The starting design is an 86-residue minibinder that sits with its first helix and a long loop against the phage protein Gp37/Gp68.

Target: MGDLFHEEVSERFIAHIWQTMANYPHIVFQILTKRAERLSALSHNLPLLSNVWLGVSVEDQKSLYRIAHLRRASAALRFLSIEPLLEDLGEVDLSDMDWVIVGGESGYKARPLHADWVRALRNQCQEKEVAFFFKQWGGVNKKQSGHLLDGRVWEDYPKRREPV

Starting design: MKVELIKKEDTERKAVLTLKVTSDEAFKNNEELLSFLPPIADEALKIFRKEFPGESSEDFILPPNINIYYIENGRSILIIELIKVR

Predicted starting complex, target first:
């Protein structure tokens, strides 16, 4: 099962998935997509569920546009999955974002991840009170590279907001 | 369908179960996959209660797209993490 918002996935199937998630309110579901425009458009026809967190993949400057679409989506919680972080993203508009996850590329041809790129995102998250999660540096041997940023672990999760 | 616990993490900040779900046959379509989501969720919660007695079963977090999905020997395999943040 790939991206739920892939064009080949019917709106009816997406609605059935939402209904299933609604029946498990004690489980938080994270729905991640690269199809930010479709997510934004369809989210307004789906129930707003406090246990469904919506996110978009952002890897480079070309994909930054996805953040604006996610911001416009009907969502209880919005997150950015920056896995992998492939270049310096500079200043990012984190308005209405709740969580940012950052990780390096893994595998044989993994591109380098520079600490200053990660620090810039962490610092922006701290300034905006956005939860910051640094997953790992990546590379050929990600266990050897580890997951410490400036000597510490960054594994913040956002708080779930309950509708009343 | 079979749900197996393959990894358990228990730290001051979180409890994590990594589960391997093996179907009897590979899923034929999206409707069949949908029919298996409730029993997968029920079994995952059952395993969590066994592994972490006394913990609240509220607010589990299932990582999106971290779930590995593939077909092996005509069966669908899913790797699922169930996370409770403390």

Along the binder's helix, Leu34 meets target Phe13, while Pro38, Ala41 and Asp42 gather around target Tyr24. The binder's loop, from Asp59 to Leu62, pairs its backbone with that of target His26 and Val28. Salt bridges join binder Lys14 to target Glu155 and binder Asp59 to target Arg160. All structures and binding outcomes here are computer predictions, not measurements. Each variant is compared with the parent sequence, the best design up to that point.

The first variant combines L34W in the helix with N65Q in the loop, and the calculation strongly favors it. Where leucine reached only target Phe13, tryptophan also lies against target Leu4, Ile17 and Ile31 and hydrogen-bonds to the backbone of target Gly2. Binder position 65 has no lasting contact before or after. The large ring filling a hydrophobic patch is the likelier cause, though the swaps are not tested separately. Both enter the parent sequence.

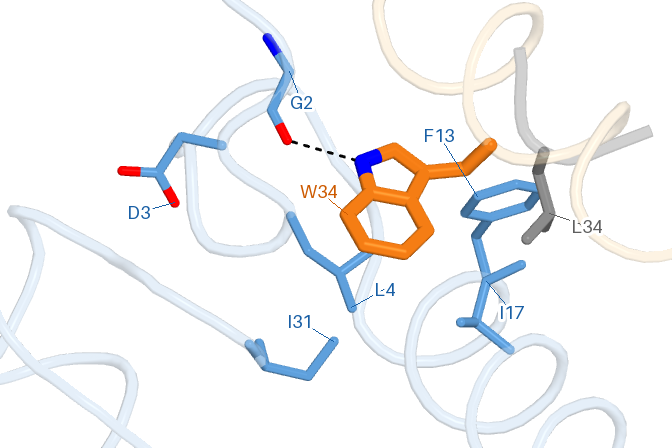
L34W beside target Gly2, Leu4, Phe13, Ile17 and Ile31, with the old binder laid onto the new pose, the old side chain gray, the new one orange and target residues blue. In every panel, a dashed line is a polar contact in that particular model; the discussion ignores those that don't recur across predictions.

For D42V, further along the helix, the predicted effect is strongly negative. Aspartate both touches target Tyr24 and hydrogen-bonds to it, a bond that valine's side chain cannot make. That loss may be responsible, but the variant cannot be placed reliably on the target, so its contacts are unknown.

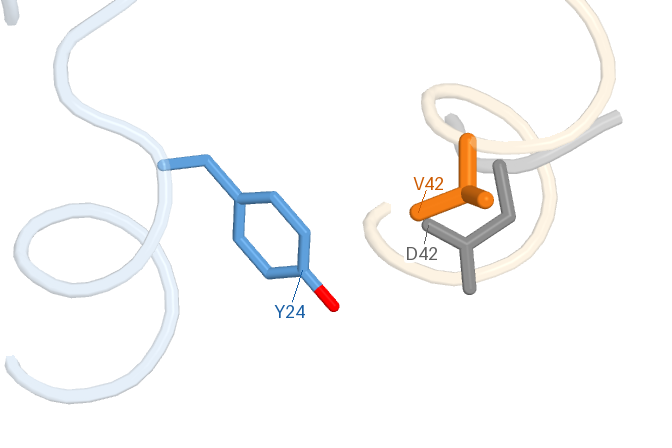
D42V with target Tyr24.

The helix swaps N30Q and E31D are together strongly disfavored. Binder Asn30 hydrogen-bonds to the backbone of target Gly2 and Asp3, which the longer glutamine only grazes. Binder Glu31 reaches target Val9, Phe13 and the backbone of Ser10, whereas the shorter aspartate keeps only Phe13. Each swap preserves the chemical group, so side-chain length probably matters at one or both positions.

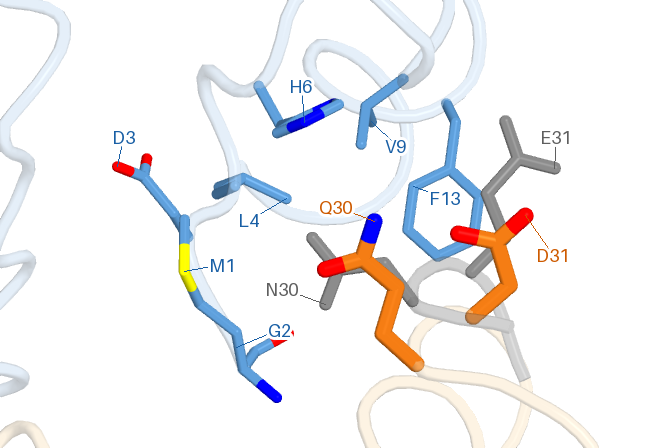
N30Q and E31D near target Gly2, Asp3, Val9 and Phe13.

In the loop, F60L with I66P has a positive predicted effect. Leucine gives up phenylalanine's contact with target Ile27 but keeps the backbone hydrogen bonds to target His26 and Val28. Proline loses isoleucine's contacts with target Met1 and Gly2. Elsewhere, hydrogen bonds appear from binder Lys14 to target Tyr157 and from binder Glu58 to target His26. Proline may stiffen the loop helpfully, but the local contacts do not explain the gain. Both swaps are carried forward.

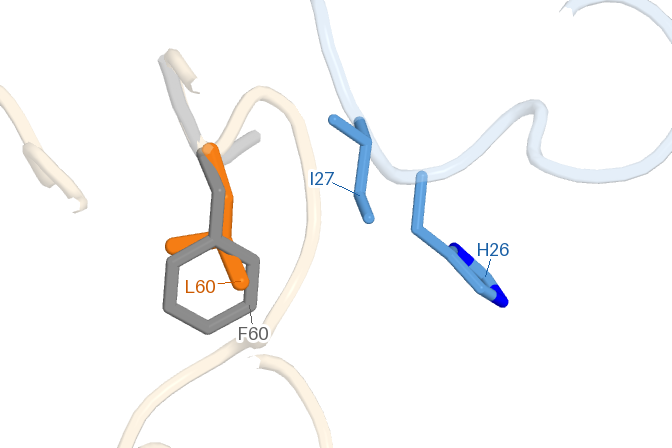
F60L alongside target His26 and Ile27.

Pairing I61Y with Q65I, also in the loop, leaves the prediction about level. Tyrosine stays against target Trp53 and Tyr157, exchanging target Gln30 for Val28. Binder Gln65, which in this parent hydrogen-bonds to the backbone of target Gly2 and Leu32, becomes an isoleucine that hardly reaches the surface. New contacts at binder Leu62 may compensate. The parent sequence stays.

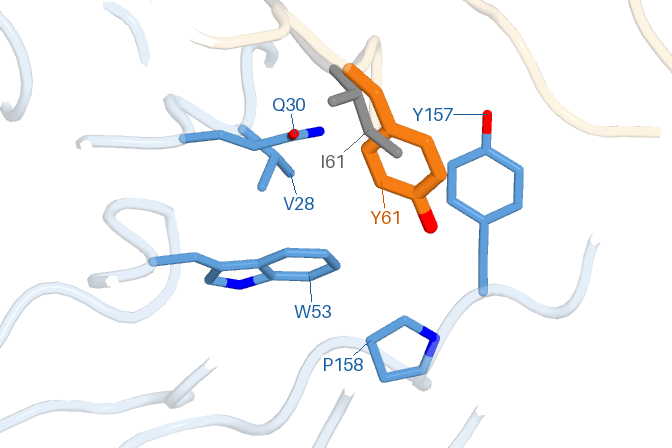
I61Y among target Val28, Gln30, Trp53 and Tyr157.

The helix swap P38G is neutral in the calculation and is not kept. Glycine loses the proline ring's contacts with target Thr20 and Tyr24, but the backbone hydrogen bond to that tyrosine survives. The ring therefore seems dispensable.

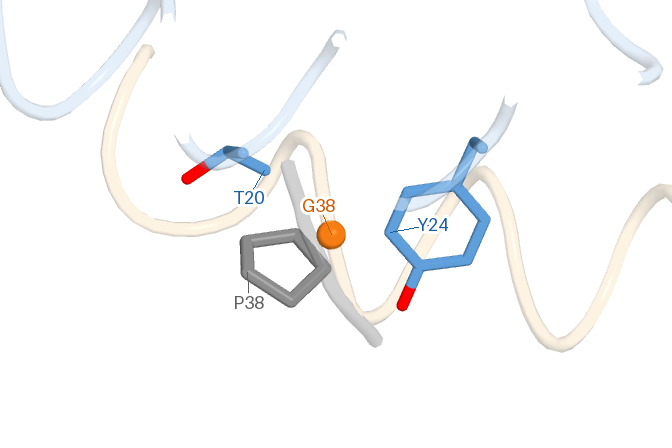
P38G next to target Thr20 and Tyr24.

With P64A in the loop, predicted binding is essentially unchanged. Proline rests against target Phe29, Gln30 and Ile31, while alanine only brushes Gln30. These contacts apparently add little, or are offset by a new backbone bond between binder Leu62 and target Gln30. The parent sequence keeps its proline.

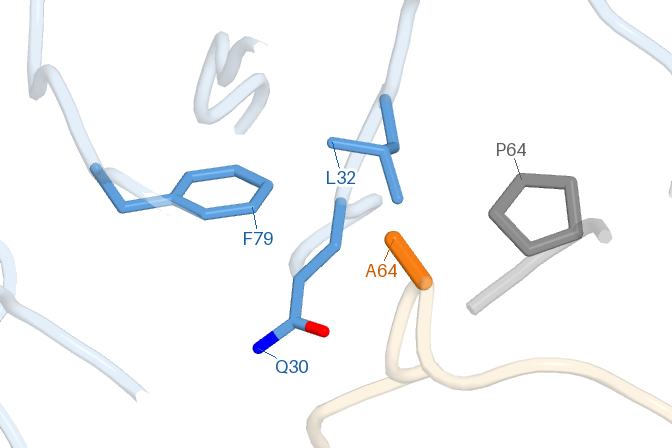
P64A with target Gln30, Leu32 and Phe79, the old binder laid onto the new pose.

A variant carrying W34Q and A41Y in the helix is disfavored. Glutamine still touches target Phe13 and Ile17 but loses Leu4, Ile31 and the bond to Gly2. Tyrosine extends alanine's contact with target Tyr24 to Ile27 and Phe29. The added surface plausibly fails to repay the loss of tryptophan, although the tyrosine could carry a cost of its own.

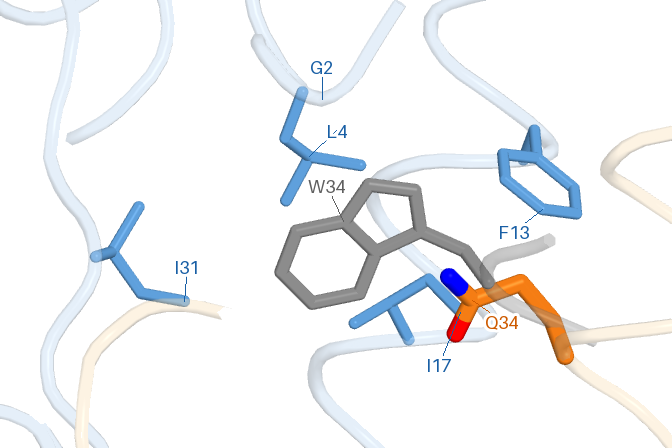
W34Q facing target Gly2, Leu4, Phe13, Ile17 and Ile31.

The predicted effect of P38I is negative. Isoleucine keeps proline's contacts with target Thr20 and Tyr24 and adds Phe29, but the backbone hydrogen bond to Tyr24 disappears. Glycine kept that bond at no cost, which suggests that a bulky, branched side chain disturbs the helix's close approach here.

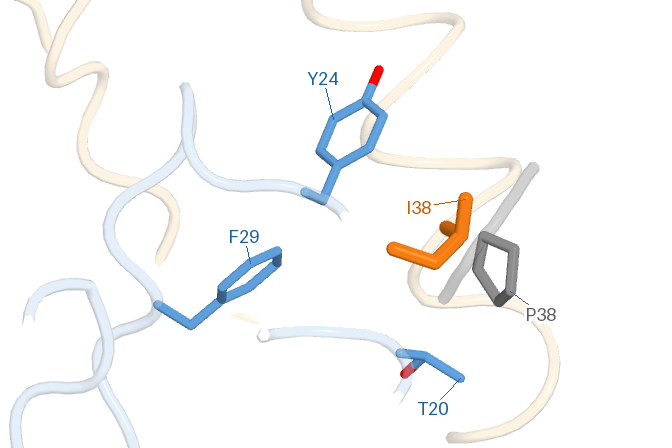
P38I beside target Thr20, Tyr24 and Phe29.

Combining P63H in the loop with Y69R in the third strand makes little difference to the calculation. Histidine touches target Gln30 as proline does, while arginine largely lets go of target Met1, which the tyrosine leaned on. Neither original side chain looks essential, and neither swap is adopted.

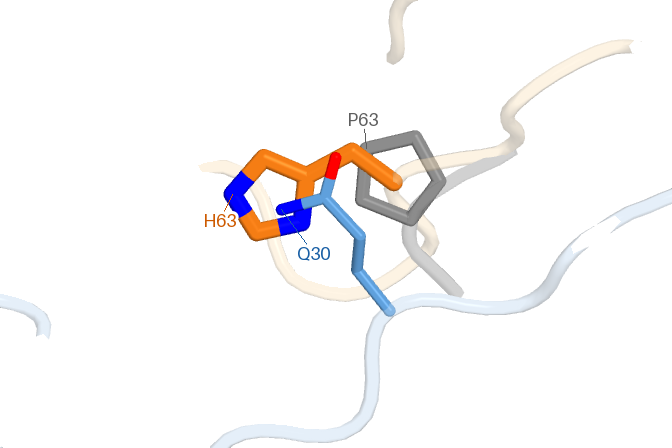
P63H with target Gln30.

Back in the helix, L37V comes out about even with the parent sequence and is set aside. Leucine spans target Thr20 and Phe29, and valine retains only Phe29. A smaller hydrophobic side chain appears to be enough here.

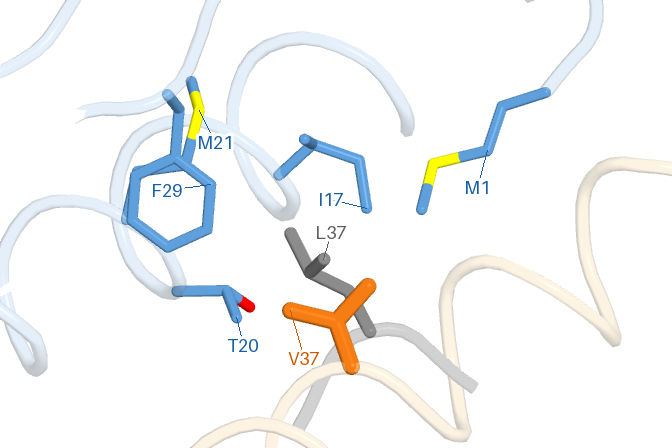
L37V near target Ile17, Thr20, Met21 and Phe29.

The calculation is indifferent to A41L in the helix with P63N in the loop. Leucine reaches beyond target Tyr24 to Ile27 and Phe29, and asparagine preserves the contact with target Gln30. Meanwhile binder Leu37 loses target Thr20 and Phe29, so one helix position may simply gain at its neighbor's expense. The parent sequence is retained.

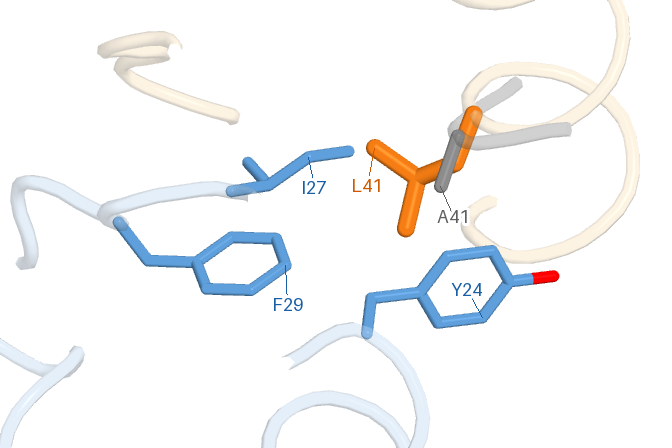
A41L against target Tyr24, Ile27 and Phe29.

When L37R accompanies Y69R, the variant is disfavored. Binder Arg37 leaves target Thr20 and Phe29 for Met1 and the backbone of Gln30, and binder Pro38 loses its bond to target Tyr24. Binder Arg69 again only skims target Met1. Since Y69R was tolerated in another pairing, the likelier problem is a long, charged side chain at the largely hydrophobic site of binder position 37.

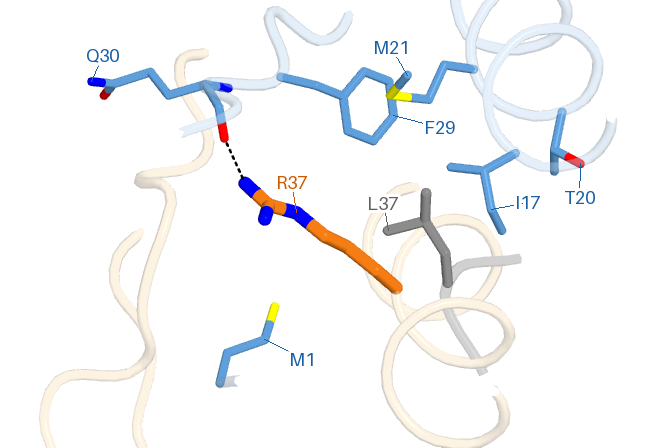
L37R among target Met1, Thr20, Phe29 and Gln30.

On the third strand, I68E is favored by the calculation and joins the parent sequence. Neither isoleucine nor glutamate holds a contact with the target. Elsewhere, binder Trp34, Ile61 and Leu62 gain contacts with target Met1, Val28 and Phe29 respectively, while some hydrogen bonds are lost. The effect is presumably indirect, and the contacts do not establish its cause.

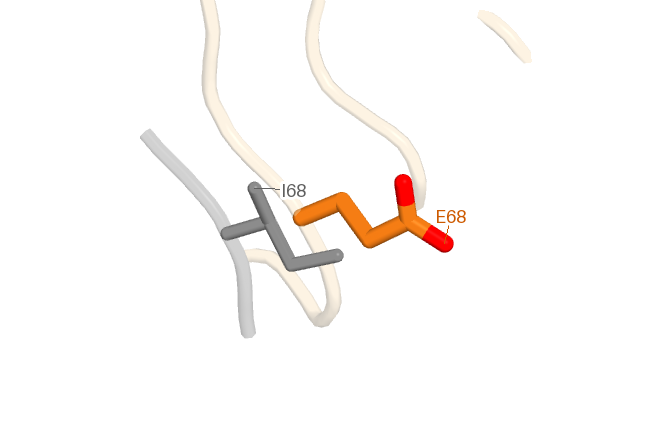
I68E, with no target residue close enough to be drawn.

For L37W in the helix with D59E in the loop, the predicted effect is neutral. Tryptophan keeps target Phe29 and trades Thr20 for Met1. Glutamate preserves aspartate's backbone bond to target His26 and salt bridge to Arg160, and also touches Val28. Binder Pro38 and Asp42 lose their hydrogen bonds to target Tyr24, perhaps cancelling any benefit from the added contact. Neither swap is kept.

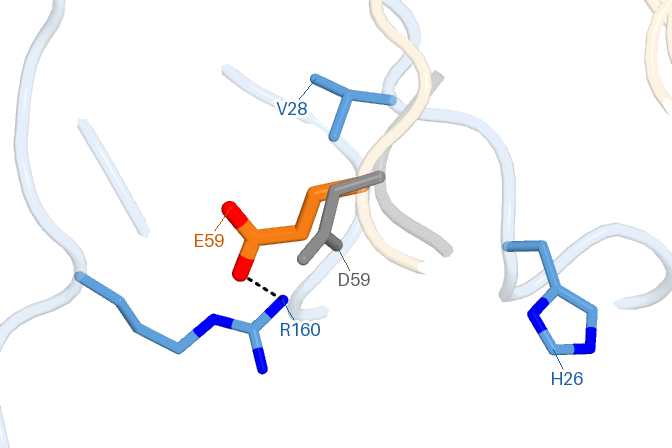
D59E with target His26, Val28 and Arg160.

The best design overall carries L34W, F60L, N65Q, I66P and I68E. The calculation strongly favors it over the start and models its interface with confidence.

Final design: MKVELIKKEDTERKAVLTLKVTSDEAFKNNEELWSFLPPIADEALKIFRKEFPGESSEDLILPPQPNEYYIENGRSILIIELIKVR

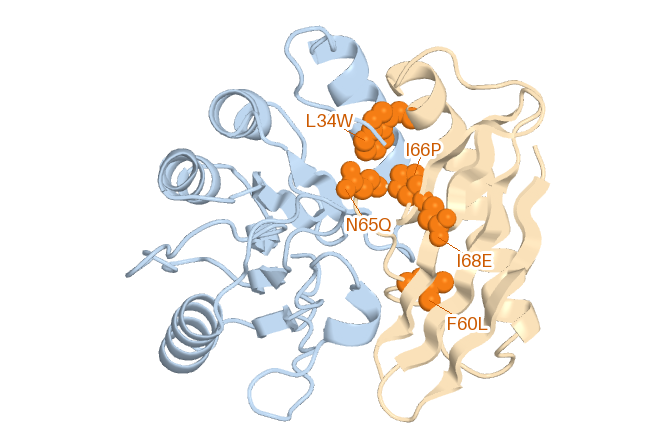
The whole final complex, with the target pale blue, the binder pale orange and the side chains that differ from the start as orange spheres.

Against this target, the predictions favor a helix that covers the hydrophobic patch around target Leu4, Phe13, Ile17 and Ile31, with tryptophan the best of the residues tried at binder position 34. Nearby, they favor keeping binder Asn30 and Glu31 together, a hydrophobic side chain at 37, a compact residue at 38, and Asp42 to hydrogen-bond with target Tyr24. The binder's loop supplies the other main part of the modelled interface: backbone pairing from positions 59 to 62, an acidic side chain at 59 facing target Arg160, and a hydrophobic or aromatic one at 61 against target Trp53 and Tyr157. Binder Leu60 and Pro66 are favored as a pair, and Glu68 is favored without touching the target.

On the binder, the predictions argue against valine at 42, isoleucine at 38 and changing the lengths of 30 and 31 together, and probably against arginine at 37 or glutamine at 34. Extra bulk at 37, 41 or 61 brings no predicted gain in the combinations tried, so a new contact is best weighed against those it displaces.